# Mutating an antibody Fv against a DUF7079 protein

The target is a DUF7079 domain-containing protein from Enterobacterales.

Target sequence: MEDQLVYFDLCGALSDIFVDNEVDLKYISSIAKKFPVATVEEIFFEWVAPVCYTNLLTPAPSIWSGFDKKSLWIDICEYKSKKGFAAKCKHKMLVSILKIAYKKEWLSLKYEILQR

Starting Fv (H: marks heavy-chain residues, L: light-chain residues and no prefix the target's, each chain numbered sequentially): VH: QVQLVQSGAEVKKPGASVKVSCKASGYTSPVDFIHWVRQAPGQGLEWMGTINLNIGYINYAQKFQGRVSMTRDTSTSTVYMELSSLRYEDTAVYYCARLTLELDPDDPRELHILFRYWGQGTLVTVSS VL: QSVLTQPASVSGSPGQSITISCTGTSSFNIGDSLVSWYQQHPGKAPKLMIYEVSNRPSGVSSRFSGSKSGNTASLTISGLQAEDEADYYCFSFGDYSTWVFGGGTKLTVL

The predicted pose of the binder on its target:
């Protein structure tokens, strides 16, 4: 996990998709283009979405504007540190649910990543 | 508060169709999957399929493929289950149940996947 | 027949503890699966008693507990009361979008 700090800025950018503000897909894409699109997809659905979705269930003011990148990274590391088949089973179920729920948002970002 | 309210009991003849509604109220989310489960008299619970209220994703149990149709009305937060070509064996109570993702009450970073909320059930009787 | 096997019935006296088992098959192994338990009184919808093997939702008595060992999940009811007389179902996902229920266990309180 610590060896994966190269994804710190990518995770921060992807988290913008889970904020109730207008999303700047060009900004996110500018960071995401540094990585293979399959890697971006994996990180989005398996790292960022489970953590960001969990945080959205906490009651918050409507003016909340985003995730703190350092706090987000700490939460991602904690989420991924969970071991055992039970944790893996819950993770797989959650990822499958989120892939269905956020398919449109991912396809919009993917389209932007593949431009130019 | 989250509630699932189903349409009332129905009596149908063999060969007819029945359409049961399930209105979801309260909290909504991108992961609003509504599942349909039936229970014949004296029998266990039998899963029929699921529909996502928001995006319309559908998955039917193989046993019911071809006879079951699930639809949704997002403006009223209502899903429908229609079962066609009814047989006497389709006499059952039909339940809807909602998938929820809920925070752990003691750890706001821990997410749980639950089917806590069920409709009251709809008795469908198939008789001559 | 369900791929999750439960005893058809169990019985106990008030104040006793009883355990209801739920066992998968070799092809449907619940060893690392997330098992839930439902209570159903006649004419009522199922009520969630245990989720994710051992967690109780708010409002469920601490007399109800869940555990899992190998390919068998267990629901234990301590301090048995007359109101516990009901049908009990174990539940696991077949995959991320399908449901699998056990055949159910009728609990009689004598």
């Amino acid at each position: 996990m610590e060896d994966q700090l190269v994804y710190f800025d990518l995770c921060g950018a992807l988290s913008d998709i889970f904020v109730d503000n207008e999303v700047d897909l060009k900004y996110i894409s500018s960071i995401a283009k540094k990585f293979p699109v399959a890697t971006v997809e994996e990180i989005f659905f398996e790292w960022v979405a489970p953590v960001c979705y969990t945080n959205l269930l906490t009651p918050a003011p409507s003016i909340w504007s985003g995730f703190d990148k350092k706090s987000l990274w700490i939460d991602i590391c904690e989420y991924k540190s969970k071991k055992g088949f039970a944790a893996k089973c819950k993770h797989k179920m959650l990822v499958s649910i989120l892939k269905i729920a956020y398919k449109k948002e991912w396809l919009s970002l993917k389209y932007e990543i593949l431009q130019r | 508060q989250v509630q699932l309210v189903q349409s009332g009991a129905e009596v149908k003849k063999p060969g007819a169709s029945v359409k049961v509604s399930c209105k979801a109220s309260g909290y909504t989310s991108p992961v609003d999957f509504i599942h349909w489960v039936r229970q014949a008299p004296g029998q266990g619970l039998e899963w029929m399929g699921t529909i996502n209220l928001n995006i319309g994703y559908i998955n039917y149990a193989q046993k019911f493929q071809g006879r079951v149709s699930m639809t949704r009305d997002t403006s009223t937060s209502t899903v429908y289950m229609e079962l066609s070509s009814l047989r006497y064996e389709d006499t059952a109570v039909y339940y809807c149940a909602r998938l929820t993702l809920e925070l752990d009450p003691d750890d706001p970073r821990e997410l749980h996947i639950l089917f806590r909320y069920w409709g009251q059930g709809t008795l469908v009787t198939v008789s001559s | 027949q369900s791929v999750l096997t439960q005893p058809a019935s169990v019985s106990g006296s008030p104040g006793q503890s009883i355990t209801i088992s739920c066992t998968g098959t070799s092809s449907f192994n619940i060893g690392d699966s997330l098992v839930s338990w439902y209570q159903q009184h006649p004419g009522k919808a199922p009520k969630l008693m245990i989720y994710e093997v051992s967690n109780r939702p708010s409002g469920v008595s601490s007399r109800f507990s869940g555990s899992k060992s190998g390919n068998t999940a267990s629901l234990t009811i301590s301090g048995l009361q007359a109101e516990d007389e009901a049908d009990y179902y174990c539940f696991s996902f077949g995959d991320y979008s399908t449901w699998v229920f056990g055949g159910g266990t009728k609990l009689t309180v004598l």

All structures and outcomes here are model predictions, and none comes from an experiment.

## Round 1: H:P30Y, H:L101F, L:E52D

Would this variant outcompete the starting design, our first template, for the target?

Result: No, it is predicted to lose badly. In the template, H:Pro30 (CDR-H1) rests against target Tyr102, H:Leu101 (CDR-H3) against Tyr53, and L:Glu52 (CDR-L2) forms a salt bridge with Lys90. The variant has no reliable placement on the target. The new rings may crowd the interface, or the shorter acid may miss Lys90, but these effects cannot be separated.

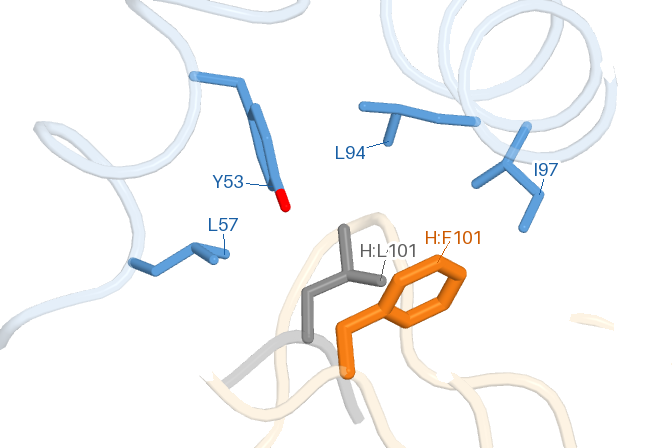
H:L101F beside target Tyr53, Leu57, Leu94 and Ile97, with the old side chain gray, the new one orange and target residues blue. Here and below, any dashes link polar atoms that lie close in one sampled model; some don't hold up in repeat predictions, and the text doesn't count them.

## Round 2: H:Y57R, H:E102T, L:F93L

True or false: these mutations would boost affinity for the target.

Result: False; predicted affinity falls sharply. H:Tyr57 (CDR-H2) covers target Ile100 and L:Phe93 (CDR-L3) lies against Met93, while H:Glu102 (CDR-H3) only grazes Leu57. No convincing binding mode remains. Removing aromatic rings from these hydrophobic partners is a plausible cause.

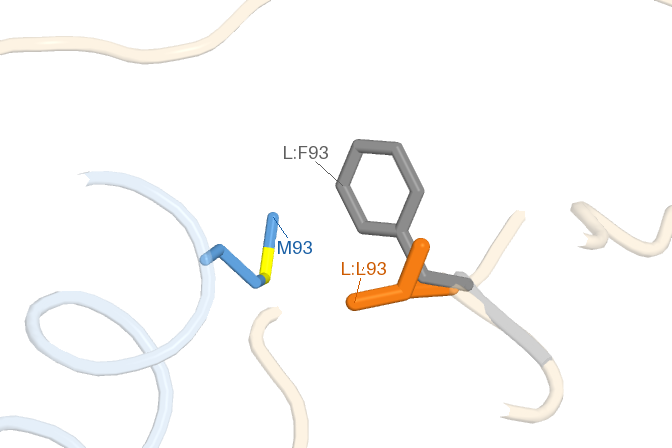
L:F93L near target Met93, with the variant laid onto the earlier design's pose.

## Round 3: H:Y57L

Does this mutation alone reduce how well the binder holds the target?

Result: Yes, the modelled hold is greatly reduced. The tyrosine's contact with target Ile100 gives way to an uncertain pose. Leucine is hydrophobic too, so the position probably needs the ring's breadth or reach. This sensitivity could also account for round 2.

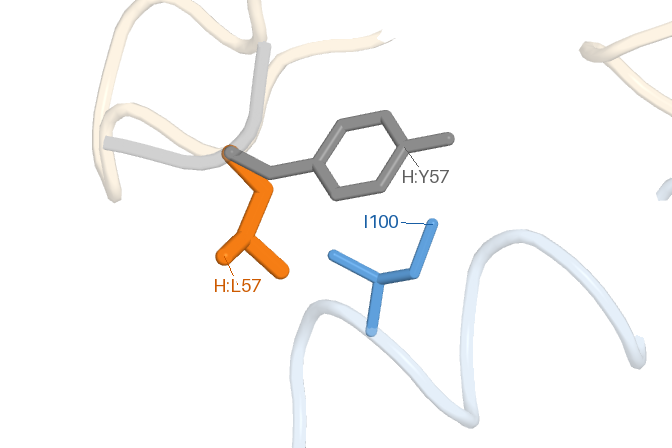
H:Y57L beside target Ile100.

## Round 4: L:Y96M

With methionine at this CDR-L3 position, would the binder hold the target more firmly?

Result: Yes, more firmly, the prediction says. Tyrosine touches target Ser96 and Ile100. Methionine keeps both and adds Met93 and Ile97. Its flexible, nonpolar chain likely settles along this helical face better than a rigid ring can. This variant becomes the template.

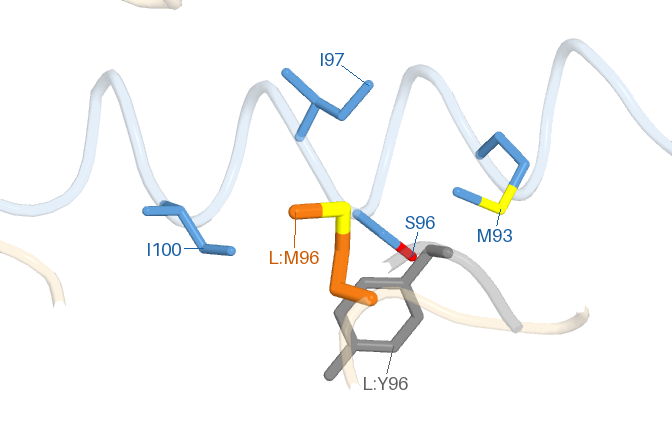
L:Y96M with target Met93, Ser96, Ile97 and Ile100.

## Round 5: H:F33V, H:R109K, H:E110S

Suppose these mutations are present. Does the Fv become a poorer binder?

Result: Yes, it is expected to be far poorer. H:Phe33 (CDR-H1) contacts target Ile100. In CDR-H3, H:Arg109 pairs with Asp75 and Glu78, and H:Glu110 with Lys82 and Lys90. The variant cannot be placed with confidence. Lysine conserves charge, so the lost ring and lost acid are the likelier suspects, though neither is tested alone.

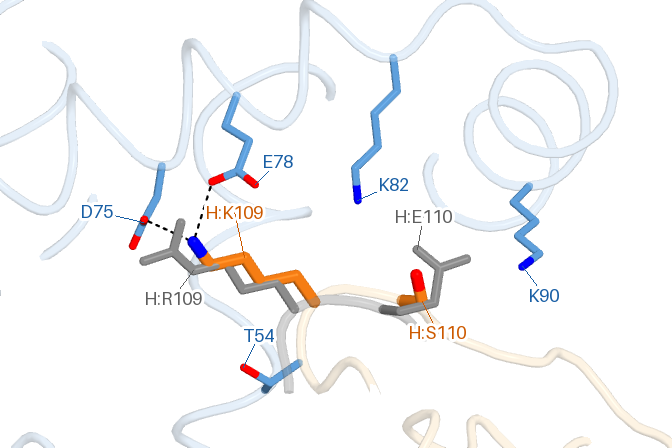
H:R109K and H:E110S near target Thr54, Asp75, Glu78, Lys82 and Lys90.

## Round 6: L:S33H

Would this variant outcompete the template?

Result: Plausibly not; they look evenly matched in the model. In CDR-L1, serine and histidine alike only brush target Phe85 and Cys89, suggesting a peripheral site with room to spare. Elsewhere H:Phe33 reaches Ile97 and H:Ile113 reaches Lys90, without evident benefit. The template stays.

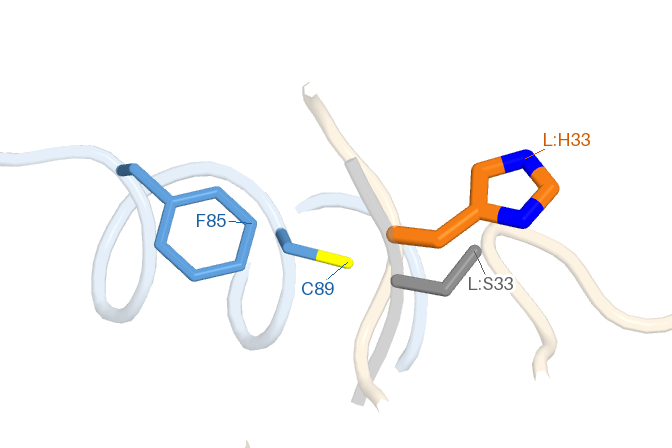
L:S33H near target Phe85 and Cys89.

## Round 7: H:I55N, L:S33G, L:M96Y

True or false: this combination would raise affinity.

Result: False; computed affinity goes down. In CDR-H2, H:Asn55 trades isoleucine's nonpolar contacts with target Ile100 and Ala101 for a hydrogen bond to the Ala101 backbone. L:Gly33 retains just a faint touch on Phe85. The restored L:Tyr96 meets only Ser96, giving up Met93, Ile97 and Ile100. Given round 4, that reversion probably contributes to the decline.

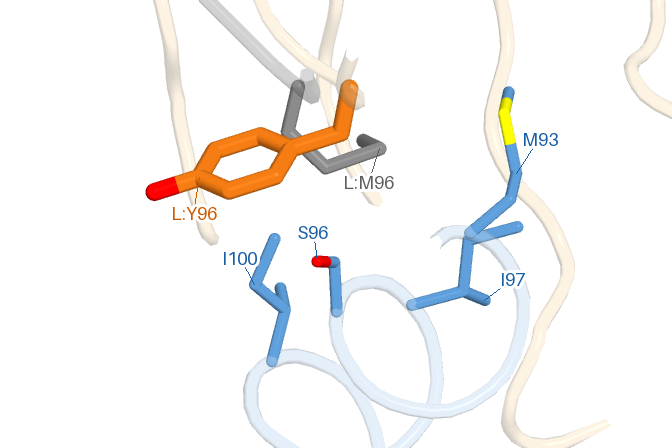
L:M96Y with target Met93, Ser96, Ile97 and Ile100.

## Round 8: H:E110D, L:M96Y

Does this pair loosen the binder's hold?

Result: Yes, the predicted hold weakens. The shorter H:Asp110 keeps the salt bridge to target Lys90 but loses the one to Lys82. L:Tyr96 makes no lasting contact, and H:Ile55 slips off Ala101. Losing the methionine again offers an explanation, so the aspartate's own cost is unclear.

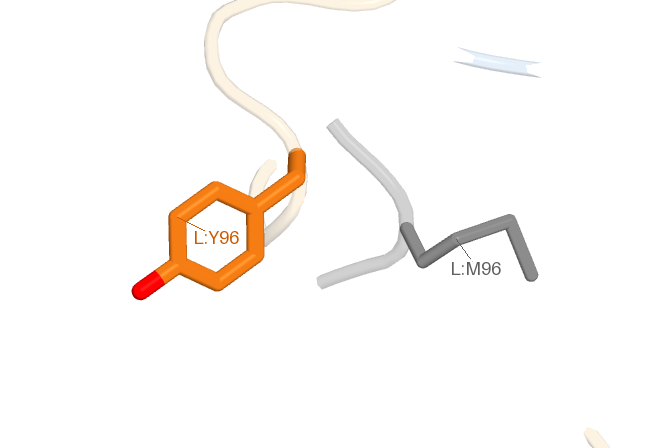
L:M96Y, with the old binder laid onto the new pose and no target residue close enough to be drawn.

## Round 9: H:F33S, H:R109Y, L:D32K

With these substitutions, would the binder grip more firmly?

Result: No, much less firmly in the model. Serine removes the ring that meets target Ile100, and tyrosine removes the charge that pairs with Asp75 and Glu78. L:D32K reverses a CDR-L1 charge at the fringe, near Phe85 and Cys89. No dependable pose emerges, and either heavy-chain mutation could be responsible.

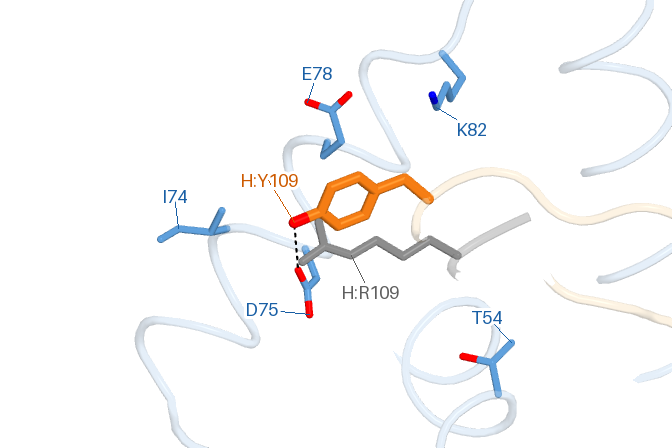
H:R109Y near target Thr54, Ile74, Asp75, Glu78 and Lys82.

## Round 10: H:Y57D, L:S33G, L:G94A

Suppose the template carries these mutations. Is it a poorer binder?

Result: Yes, far poorer by prediction. L:Ser33 and L:Gly94 (CDR-L3) hardly engage the target, whereas H:Tyr57 covers Ile100. The variant's position on the target is unresolved. Aspartate is small and charged, a poor partner for isoleucine, and the outcome fits the earlier replacements of this tyrosine.

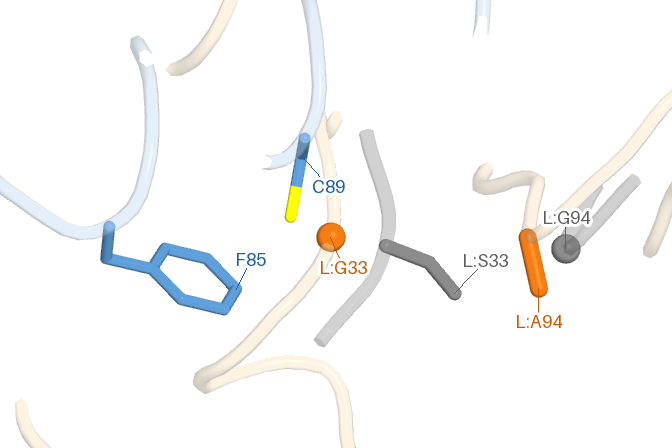
L:S33G and L:G94A, with target Phe85 and Cys89.

## Round 11: H:D32N, H:I55N

Would this variant outcompete the template?

Result: Yes, it is predicted to win. H:Asn55 replaces contacts with target Ile100 and Ala101 by a hydrogen bond to the Ile100 backbone. Neither residue at H:32 (CDR-H1) touches the target consistently, but nearby H:Ser29 gains a hydrogen bond to Tyr53, perhaps through a shift in the loop. The credit cannot be divided, although H:I55N now looks a less likely culprit in round 7. Both mutations enter the template.

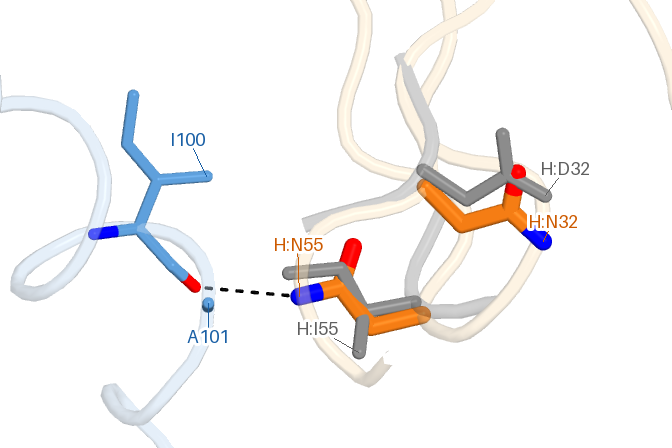
H:I55N and H:D32N, with target Ile100 and Ala101.

## Round 12: H:P30K, H:R109K, L:W99F

True or false: these mutations would strengthen binding.

Result: True, modelled affinity goes up. H:Lys30 keeps proline's contact with target Tyr102 and adds a salt bridge to Glu105, a natural use of a long chain with a charged tip. L:Phe99 (CDR-L3) reaches Met93, where tryptophan has no stable contact, and H:Ile113 picks up Leu94.

H:Lys109 still pairs with Asp75 but gives up the Glu78 salt bridge and a backbone hydrogen bond to Lys82. It may simply be tolerated while the others help. All three join the template.

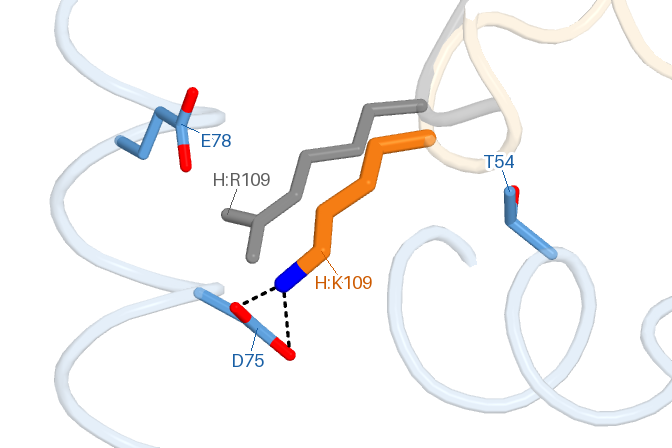
H:R109K near target Thr54, Asp75 and Glu78.

## Round 13: H:L101N, L:D95E, L:M96Q

Does this set reduce the binder's hold?

Result: Yes, the computed hold drops steeply. H:Leu101 nestles among target Tyr53, Leu94 and Ile97, while asparagine only skims Tyr53 and Leu94. L:Gln96 loses all of methionine's contacts, including a backbone hydrogen bond to Ser96. L:Glu95 (CDR-L3) loses aspartate's slight touch on Met93 and Ser96.

H:Leu111 gains Tyr53, but packing against Glu105, Leu57 and Lys90 is lost elsewhere. The amides resemble the old side chains in size, so their polarity probably ill suits this hydrophobic surface.

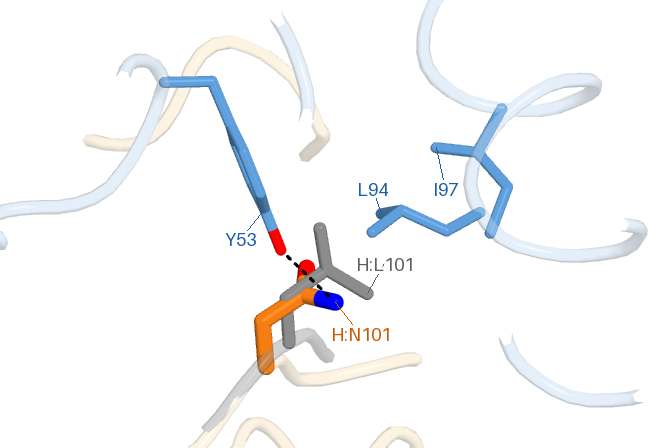
H:L101N with target Tyr53, Leu94 and Ile97.

## Round 14: H:F33Y, L:D95K

With this pair in place, would the hold be firmer?

Result: No, it is expected to be much weaker. H:Tyr33 keeps target Ile100, adds Ile97 and hydrogen-bonds to its backbone, and H:Leu103 and H:Leu111 gain contacts too. Meanwhile L:Lys95 stands clear of the target, H:Leu101 loses Ile97, and L:Met96 loses its bond to Ser96.

These contacts do not readily explain so large a drop. The hydroxyl may displace neighbours, or the charge reversal may disturb CDR-L3.

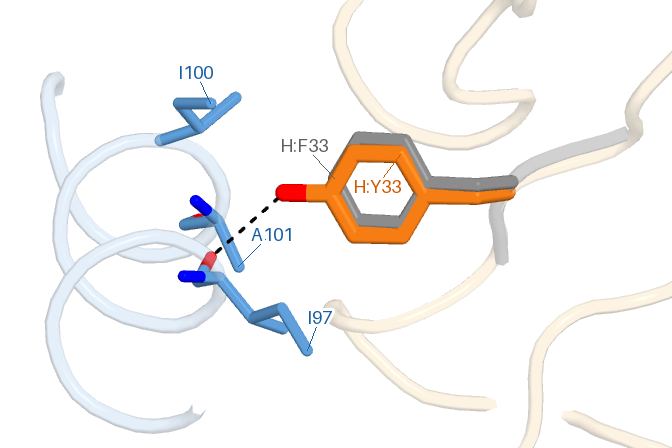
H:F33Y with target Ile97, Ile100 and Ala101.

## Round 15: H:S29F, L:N29D, L:S33H

Suppose these mutations are added. Does the Fv become a poorer binder?

Result: No, it is predicted to be about as good as before. H:Ser29 now only grazes target Tyr53, whereas phenylalanine lies against Tyr53 and Leu56 and makes a backbone hydrogen bond to Tyr53. In CDR-L1, L:29 stays off the target and L:33 still just brushes Cys89. The added contacts bring no clear net gain, and the template stays.

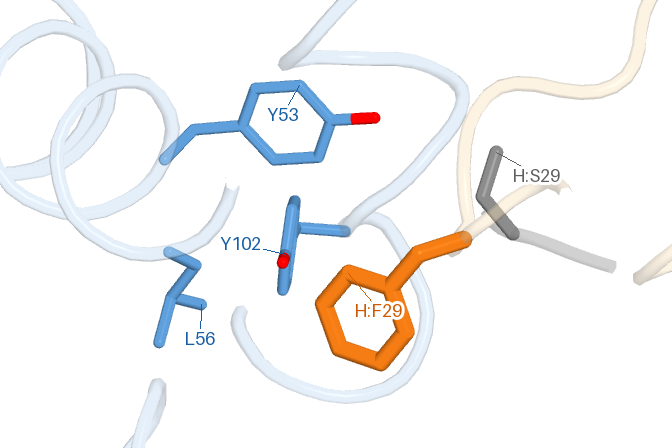
H:S29F with target Tyr53, Leu56 and Tyr102.

## The resulting design

The best design is the template from round 12, predicted to bind far better than the start. It carries H:P30K, H:D32N, H:I55N, H:R109K, L:Y96M and L:W99F.

Final sequence: VH: QVQLVQSGAEVKKPGASVKVSCKASGYTSKVNFIHWVRQAPGQGLEWMGTINLNNGYINYAQKFQGRVSMTRDTSTSTVYMELSSLRYEDTAVYYCARLTLELDPDDPKELHILFRYWGQGTLVTVSS VL: QSVLTQPASVSGSPGQSITISCTGTSSFNIGDSLVSWYQQHPGKAPKLMIYEVSNRPSGVSSRFSGSKSGNTASLTISGLQAEDEADYYCFSFGDMSTFVFGGGTKLTVL

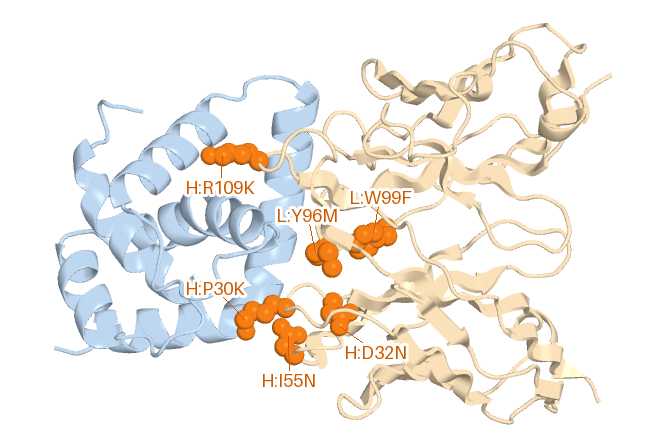
The whole final complex, with the target pale blue, the binder pale orange and side chains that differ from the start as orange spheres.

## What this target wants

The predictions favor nonpolar coverage of the helical surface formed by target Tyr53, Met93, Leu94, Ile97 and Ile100. Aliphatic side chains at H:31, H:101, H:111 and H:113 provide it, together with phenylalanines at H:33, L:93 and L:99. The clearest evidence, from single mutations, supports tyrosine at H:57 and flexible methionine at L:96.

Around this patch, they favor complementary polar groups: lysine at H:30 for target Glu105, a positive charge at H:109 for Asp75, glutamates at H:110 and L:52 for Lys90, and asparagine at H:55 for the Ile100 backbone. These preferences rest on combined mutations and are less certain.

The predictions argue against replacing H:Tyr57 or restoring tyrosine at L:96. With less certainty, they also discourage altering H:Phe33 or putting polar side chains at H:101 and L:96. Larger residues at the peripheral H:29 and L:33 appear tolerated but offer no clear advantage.